A surface of exposed strands, glycines and small hydrophobic side chains poses a chemical problem: a binder must bury nonpolar atoms while replacing the water that hydrogen-bonds to the backbone. The iron donor protein CyaY from Pseudomonadota presented such a site to an antibody Fv.

Target sequence: MASSDYYEQIEETFEAVEVALESLPDDVDIRGAEGVINATFSNGVVFVFSRQPPTEQLWLATPGGGFHYTWHDDTRTWRDTKSGESFHAFLIEELATHTGLTLIWDDR

Starting antibody: VH: QVQLVQSGAEVRKPGASVKVSCKASGDDEEFYTDSWVRQAPGQGLEWMGGILLIIDKENYAQAFQGRVTITANESTSTAYMELSSLRSEDTAIYYCARRNHDDPYKDYWGAGTLVTVSS VL: DIQMTQSPSTLSASIGDRVTITCRASEGTYGLVAWYQQKPGKAPKLLIYKADELASGAPSRFSGSGSGTDFTLTISSLQPDDFATYYCQQRTLSSDTFGGGTKLEIK

All structures and binding outcomes here were computational estimates, and none was measured. Residues are numbered sequentially along each chain, not by an antibody convention.

## Candidate 1

The first mutations were heavy-chain F31->Y / light-chain T92->Q. The phenylalanine lay against target W59, L60, A61, G66 and H68, while the threonine touched target V45 and paired backbones with V46. The combination was predicted to be strongly deleterious. No reliable pose emerged, and neither mutation could be blamed individually.

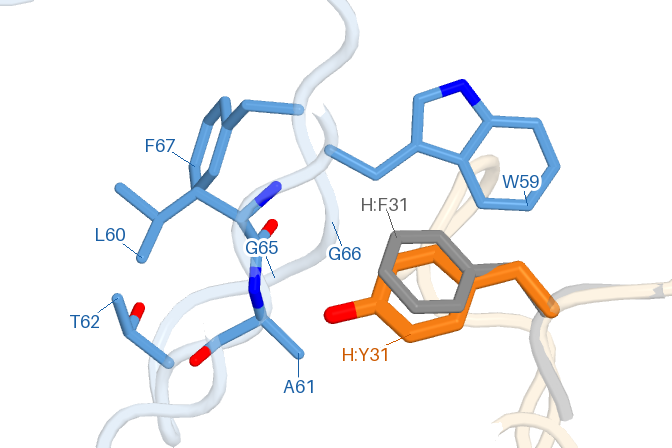
Heavy-chain F31->Y overlaid on the earlier pose near target W59 and A61, with the old side chain gray, the new orange and target residues blue. Only one of the repeated predictions is pictured each time, with dashes for its possible hydrogen bonds; only those that persist from model to model count as bonds in the text.

## Candidate 2

Heavy-chain F31->Y / light-chain Y30->S / light-chain T92->Q repeated that pair and also replaced a tyrosine resting on target T97 through G100. This too was predicted to be strongly deleterious, leaving no dependable model of the complex.

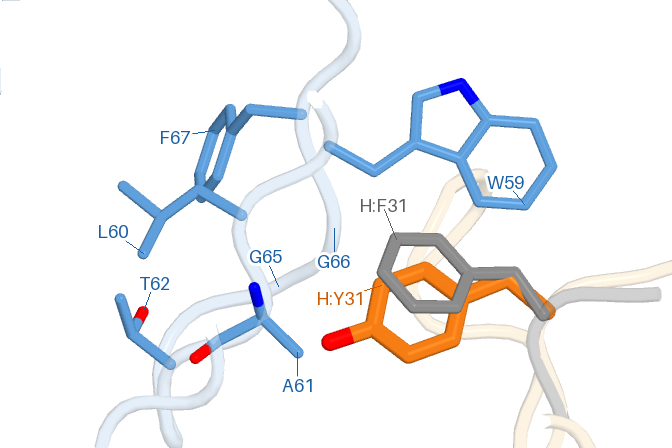
Heavy-chain F31->Y overlaid on the earlier pose near target W59 and G66.

## Candidate 3

In light-chain R91->S/L93->F, the arginine had grazed target P63, and the leucine had nestled among target V46, A61, T62 and P63. The prediction was strongly deleterious. Crowding by the ring was conceivable, but no trustworthy pose was available to check.

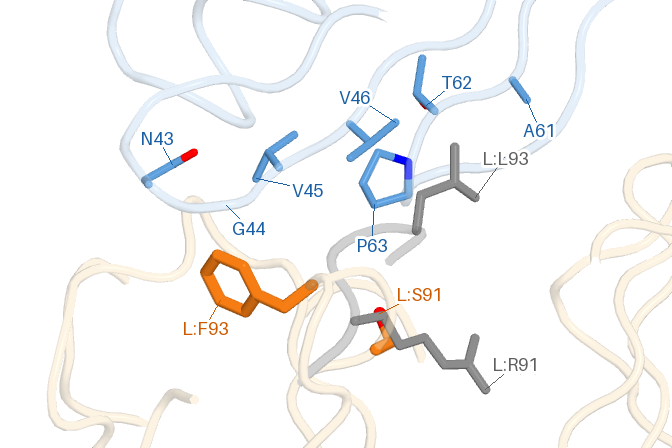
Light-chain R91->S/L93->F overlaid on the earlier pose near target V46 and P63.

## Candidate 4

Light-chain R91->Q/T92->I/L93->E rewrote the stretch facing target V45, V46 and A61 through P63. It was predicted to be strongly deleterious, and the antibody could not be placed with confidence. Burying glutamate in a nonpolar patch may have contributed.

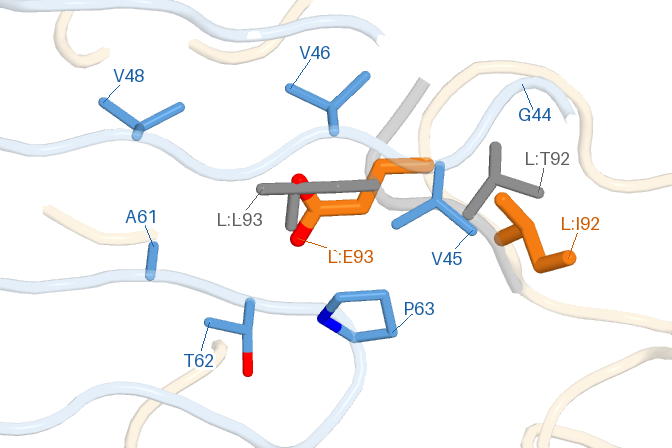
Light-chain T92->I/L93->E beside target V45, V46 and A61.

## Candidate 5

Heavy-chain F31->Y/K57->L/H101->L changed the ring beside target W59, a lysine without a steady partner, and a histidine whose backbone bonded to that of target G66. The set was predicted to be beneficial and replaced the start as the best design so far.

Heavy-chain Y31 kept most of the ring's contacts, L57 reached target N38, and heavy-chain L101 retained the backbone bond while covering target G65. Added nonpolar packing plausibly helped, although the credit could not be divided.

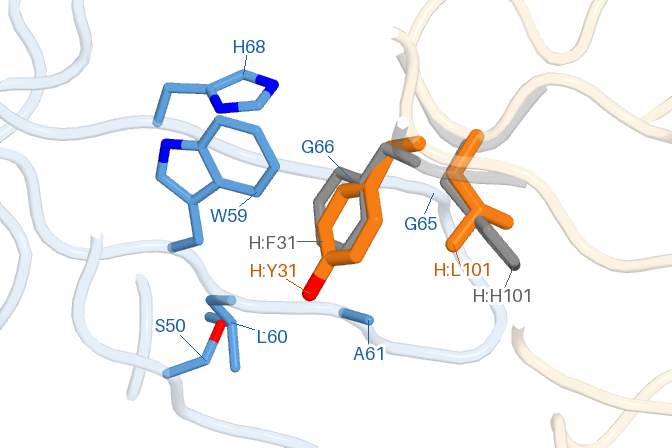
Heavy-chain F31->Y/H101->L beside target W59, G65 and G66.

## Candidate 6

Light-chain T92->Q now came alone, at the position touching target V45 and paired with V46. It was predicted to be strongly deleterious, with no credible pose. Beta-branched threonine favors an extended backbone, so glutamine may have weakened the pairing. This mutation could also have accounted for candidates 1 and 2.

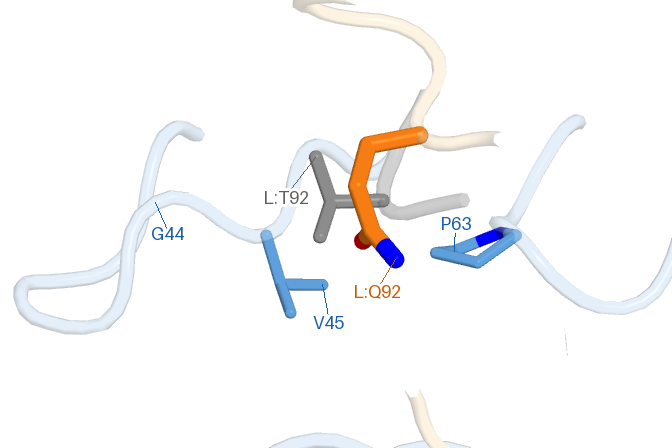
Light-chain T92->Q beside target G44, V45 and P63.

## Candidate 7

Light-chain Y30->F/T92->R altered the same threonine and a tyrosine that touched target N43 and H98 through G100, with a backbone hydrogen bond to H98. The predicted effect was strongly deleterious. Once again, replacing the threonine coincided with an uncertain pose, making arginine the likelier culprit.

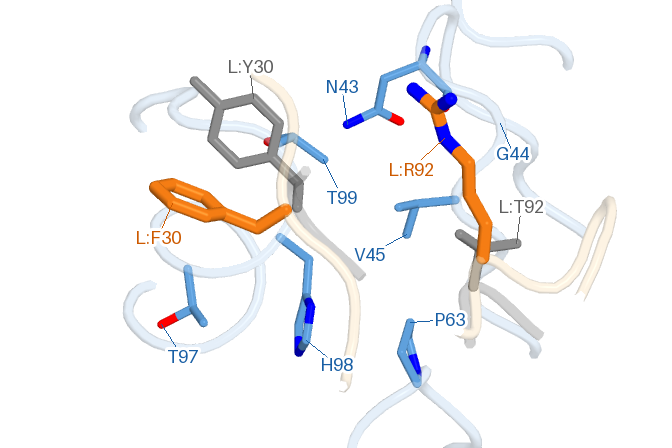
Light-chain Y30->F/T92->R overlaid on the earlier pose near target V45 and H98.

## Candidate 8

Heavy-chain L57->T shortened the side chain lying against target N38. It was predicted to be deleterious. Threonine scarcely reached N38, and light-chain Y30 lost its backbone bond to target H98. Leucine's longer nonpolar reach therefore seemed useful.

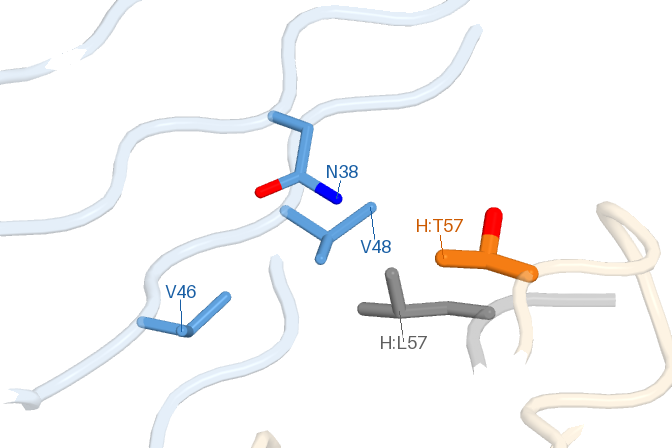
Heavy-chain L57->T beside target N38, V46 and V48.

## Candidate 9

Heavy-chain L101->V / light-chain L32->R replaced one leucine at target G65 and G66 and another against target P63, G64 and H98. The pair was predicted to be strongly deleterious and gave no reliable pose. Either a bulky charge near the proline or branching beside the backbone bond could have been responsible.

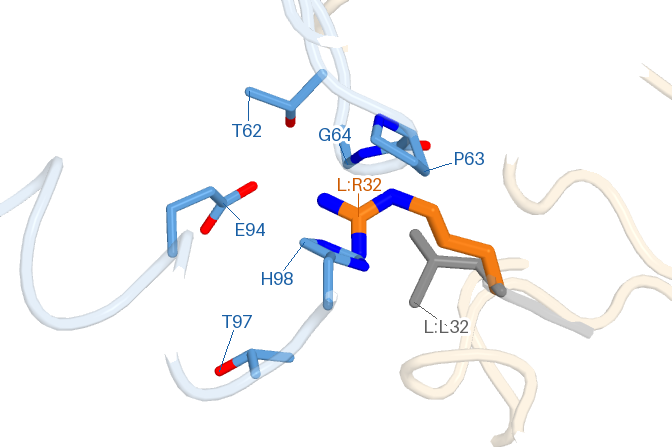
Light-chain L32->R overlaid on the earlier pose near target P63 and H98.

## Candidate 10

In heavy-chain P104->L/Y105->N, the proline had only brushed target G64, and the tyrosine had no consistent contact. Predicted to be beneficial, the pair was carried forward.

The leucine settled on target G65, while the asparagine remained unengaged. Hydrogen bonds from heavy-chain D102 to target K82 and from light-chain Y49 to target G64 disappeared. Covering the exposed glycine, or freeing the loop from proline's constraint, may have outweighed those losses.

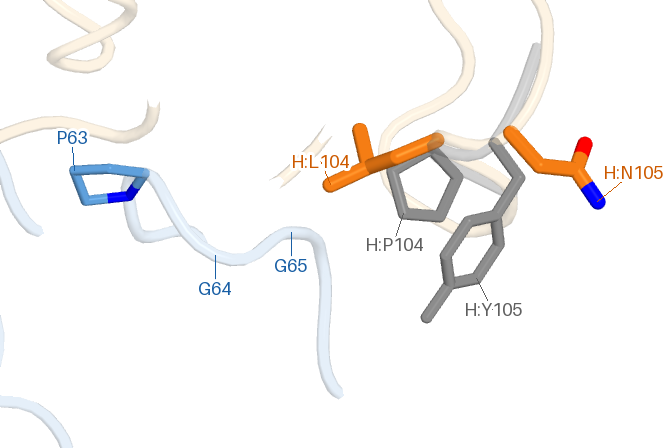
Heavy-chain P104->L/Y105->N beside target P63, G64 and G65.

## Candidate 11

Light-chain L32->S exchanged a leucine touching target P63 and H98 for a small polar residue. The mutation was predicted to be beneficial and joined the best design so far.

Serine stayed against target P63 and hydrogen-bonded to its backbone, although light-chain K50 and S94 lost packing on target G64 and V46, respectively. Satisfying a backbone carbonyl was probably worth more here than hydrophobic bulk.

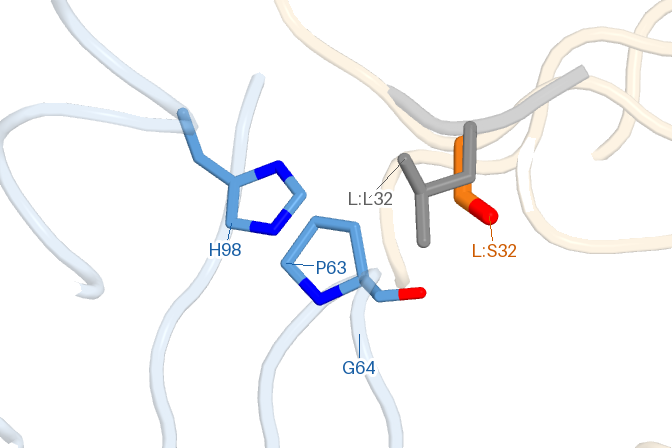
Light-chain L32->S beside target P63, G64 and H98.

## Candidate 12

Heavy-chain N100->D / light-chain T29->Y / light-chain S32->V changed an unengaged asparagine, a threonine with a backbone bond to target N43, and the serine at target P63. The prediction was neutral, and the set was not kept. Both hydrogen bonds vanished, but valine still touched P63, and new packing by light-chain Y30, T92 and S94 may have compensated.

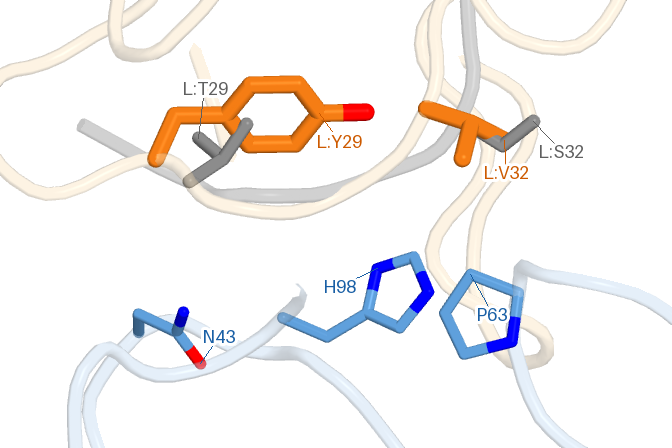
Light-chain T29->Y/S32->V beside target N43, P63 and H98.

## Candidate 13

Light-chain D52->S removed a charge with no steady target partner. It was predicted to be neutral and was not adopted. Serine found no partner either, which probably explained the indifference.

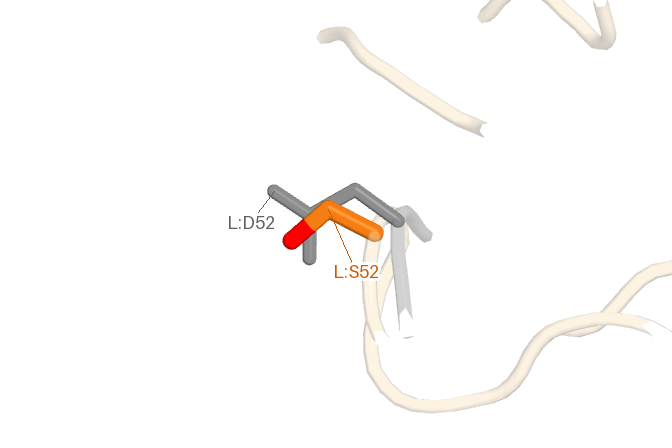
Light-chain D52->S, with no target residue close enough to draw.

## Candidate 14

Heavy-chain L104->F / light-chain Y30->W enlarged the leucine on target G65 and the tyrosine on target H98 and T99. Together they were predicted to be deleterious. Yet phenylalanine added target P63 and G64, and tryptophan added target N43 and G100. These broader contacts did not explain the decline.

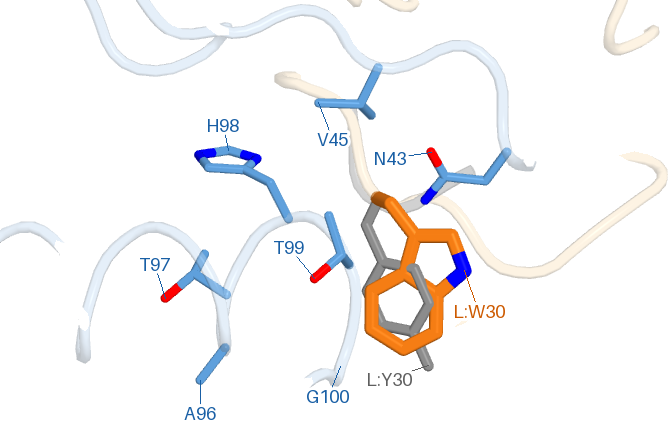
Light-chain Y30->W beside target N43, H98, T99 and G100.

## Candidate 15

Light-chain Y30->S removed the ring from target H98 and T99. The predicted effect was neutral, and tyrosine stayed. Serine preserved the packing and backbone bond at H98, although light-chain T92 lost contact with target V45. The ring thus appeared dispensable.

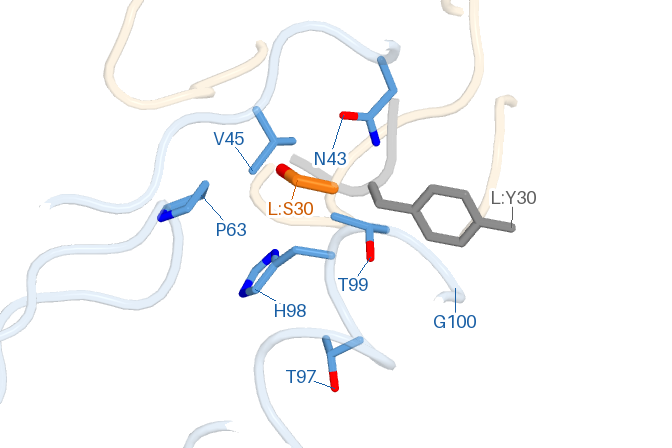
Light-chain Y30->S beside target H98 and T99.

## Candidate 16

Light-chain G28->L/R91->K changed residues that skimmed target N43 and P63, respectively. The pair was predicted to be deleterious. Leucine made no lasting contact, lysine remained marginal, and gains elsewhere left the result unexplained. Glycine or arginine may have supported loop shape.

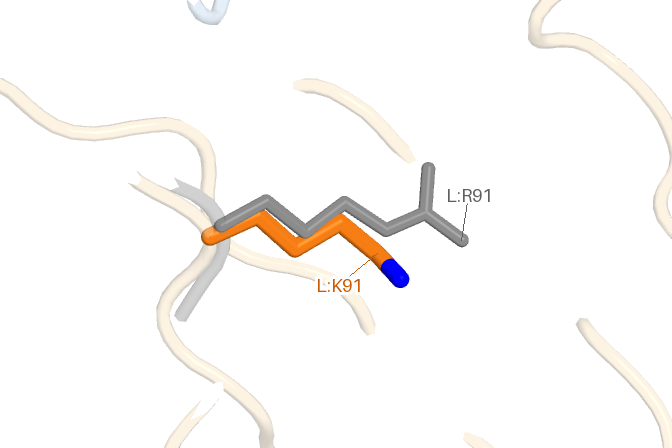
Light-chain R91->K, with no target residue close enough to draw.

## Candidate 17

Light-chain G28->L/L93->Y/S94->Y replaced the glycine near target N43, the leucine on target V46, A61 and T62, and a serine bonded to the target G44 backbone. This was predicted to be strongly deleterious.

Light-chain Y93 traded target T62 for V48, which heavy-chain I55 no longer touched. Light-chain Y94 met target V46 but lacked the G44 bond. The rings may have disrupted a fit suited to smaller residues.

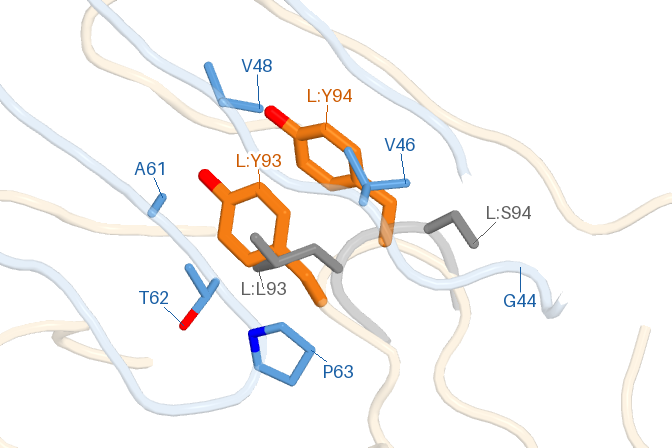
Light-chain L93->Y/S94->Y beside target G44, V46, V48 and A61.

## The resulting design

Candidate 11 was the overall best, predicted to be far better than the start. It carried heavy-chain F31->Y/K57->L/H101->L/P104->L/Y105->N and light-chain L32->S.

Final sequence: VH: QVQLVQSGAEVRKPGASVKVSCKASGDDEEYYTDSWVRQAPGQGLEWMGGILLIIDLENYAQAFQGRVTITANESTSTAYMELSSLRSEDTAIYYCARRNLDDLNKDYWGAGTLVTVSS VL: DIQMTQSPSTLSASIGDRVTITCRASEGTYGSVAWYQQKPGKAPKLLIYKADELASGAPSRFSGSGSGTDFTLTISSLQPDDFATYYCQQRTLSSDTFGGGTKLEIK

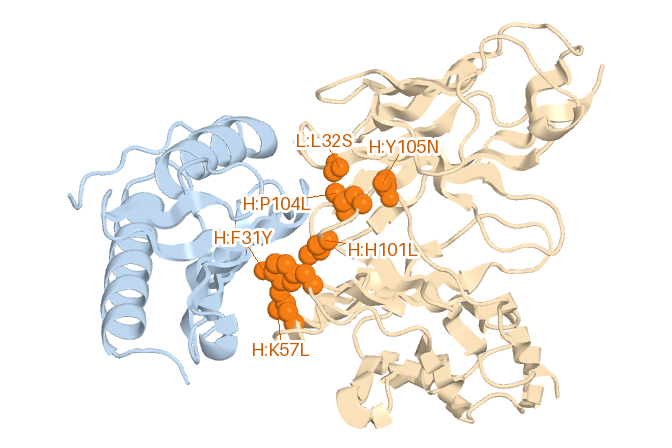
The whole final complex, with the target pale blue, the binder pale orange and side chains that differ from the start as orange spheres.

The predictions favored a binder that hydrogen-bonded to CyaY's backbone and surrounded those bonds with modestly sized side chains. In the light chain, this meant T92 paired with target V46, serines at 32 and 94 bonded to target P63 and G44, and leucine at 93 against target V46 and A61. In the heavy chain, it meant leucines at 101 and 104 over target G65, the former paired with target G66, and leucine at 57 against target N38. An aromatic ring at heavy-chain 31 covered target W59 and H68, alongside heavy-chain I54, I55 and D102, which were never varied.

The predictions argued most clearly against replacing light-chain T92. Less certainly, because the mutations came in groups, they disfavored aromatic or charged residues at light-chain 93, arginine at light-chain 32, changes at light-chain G28 and R91, and larger rings that merely added contact.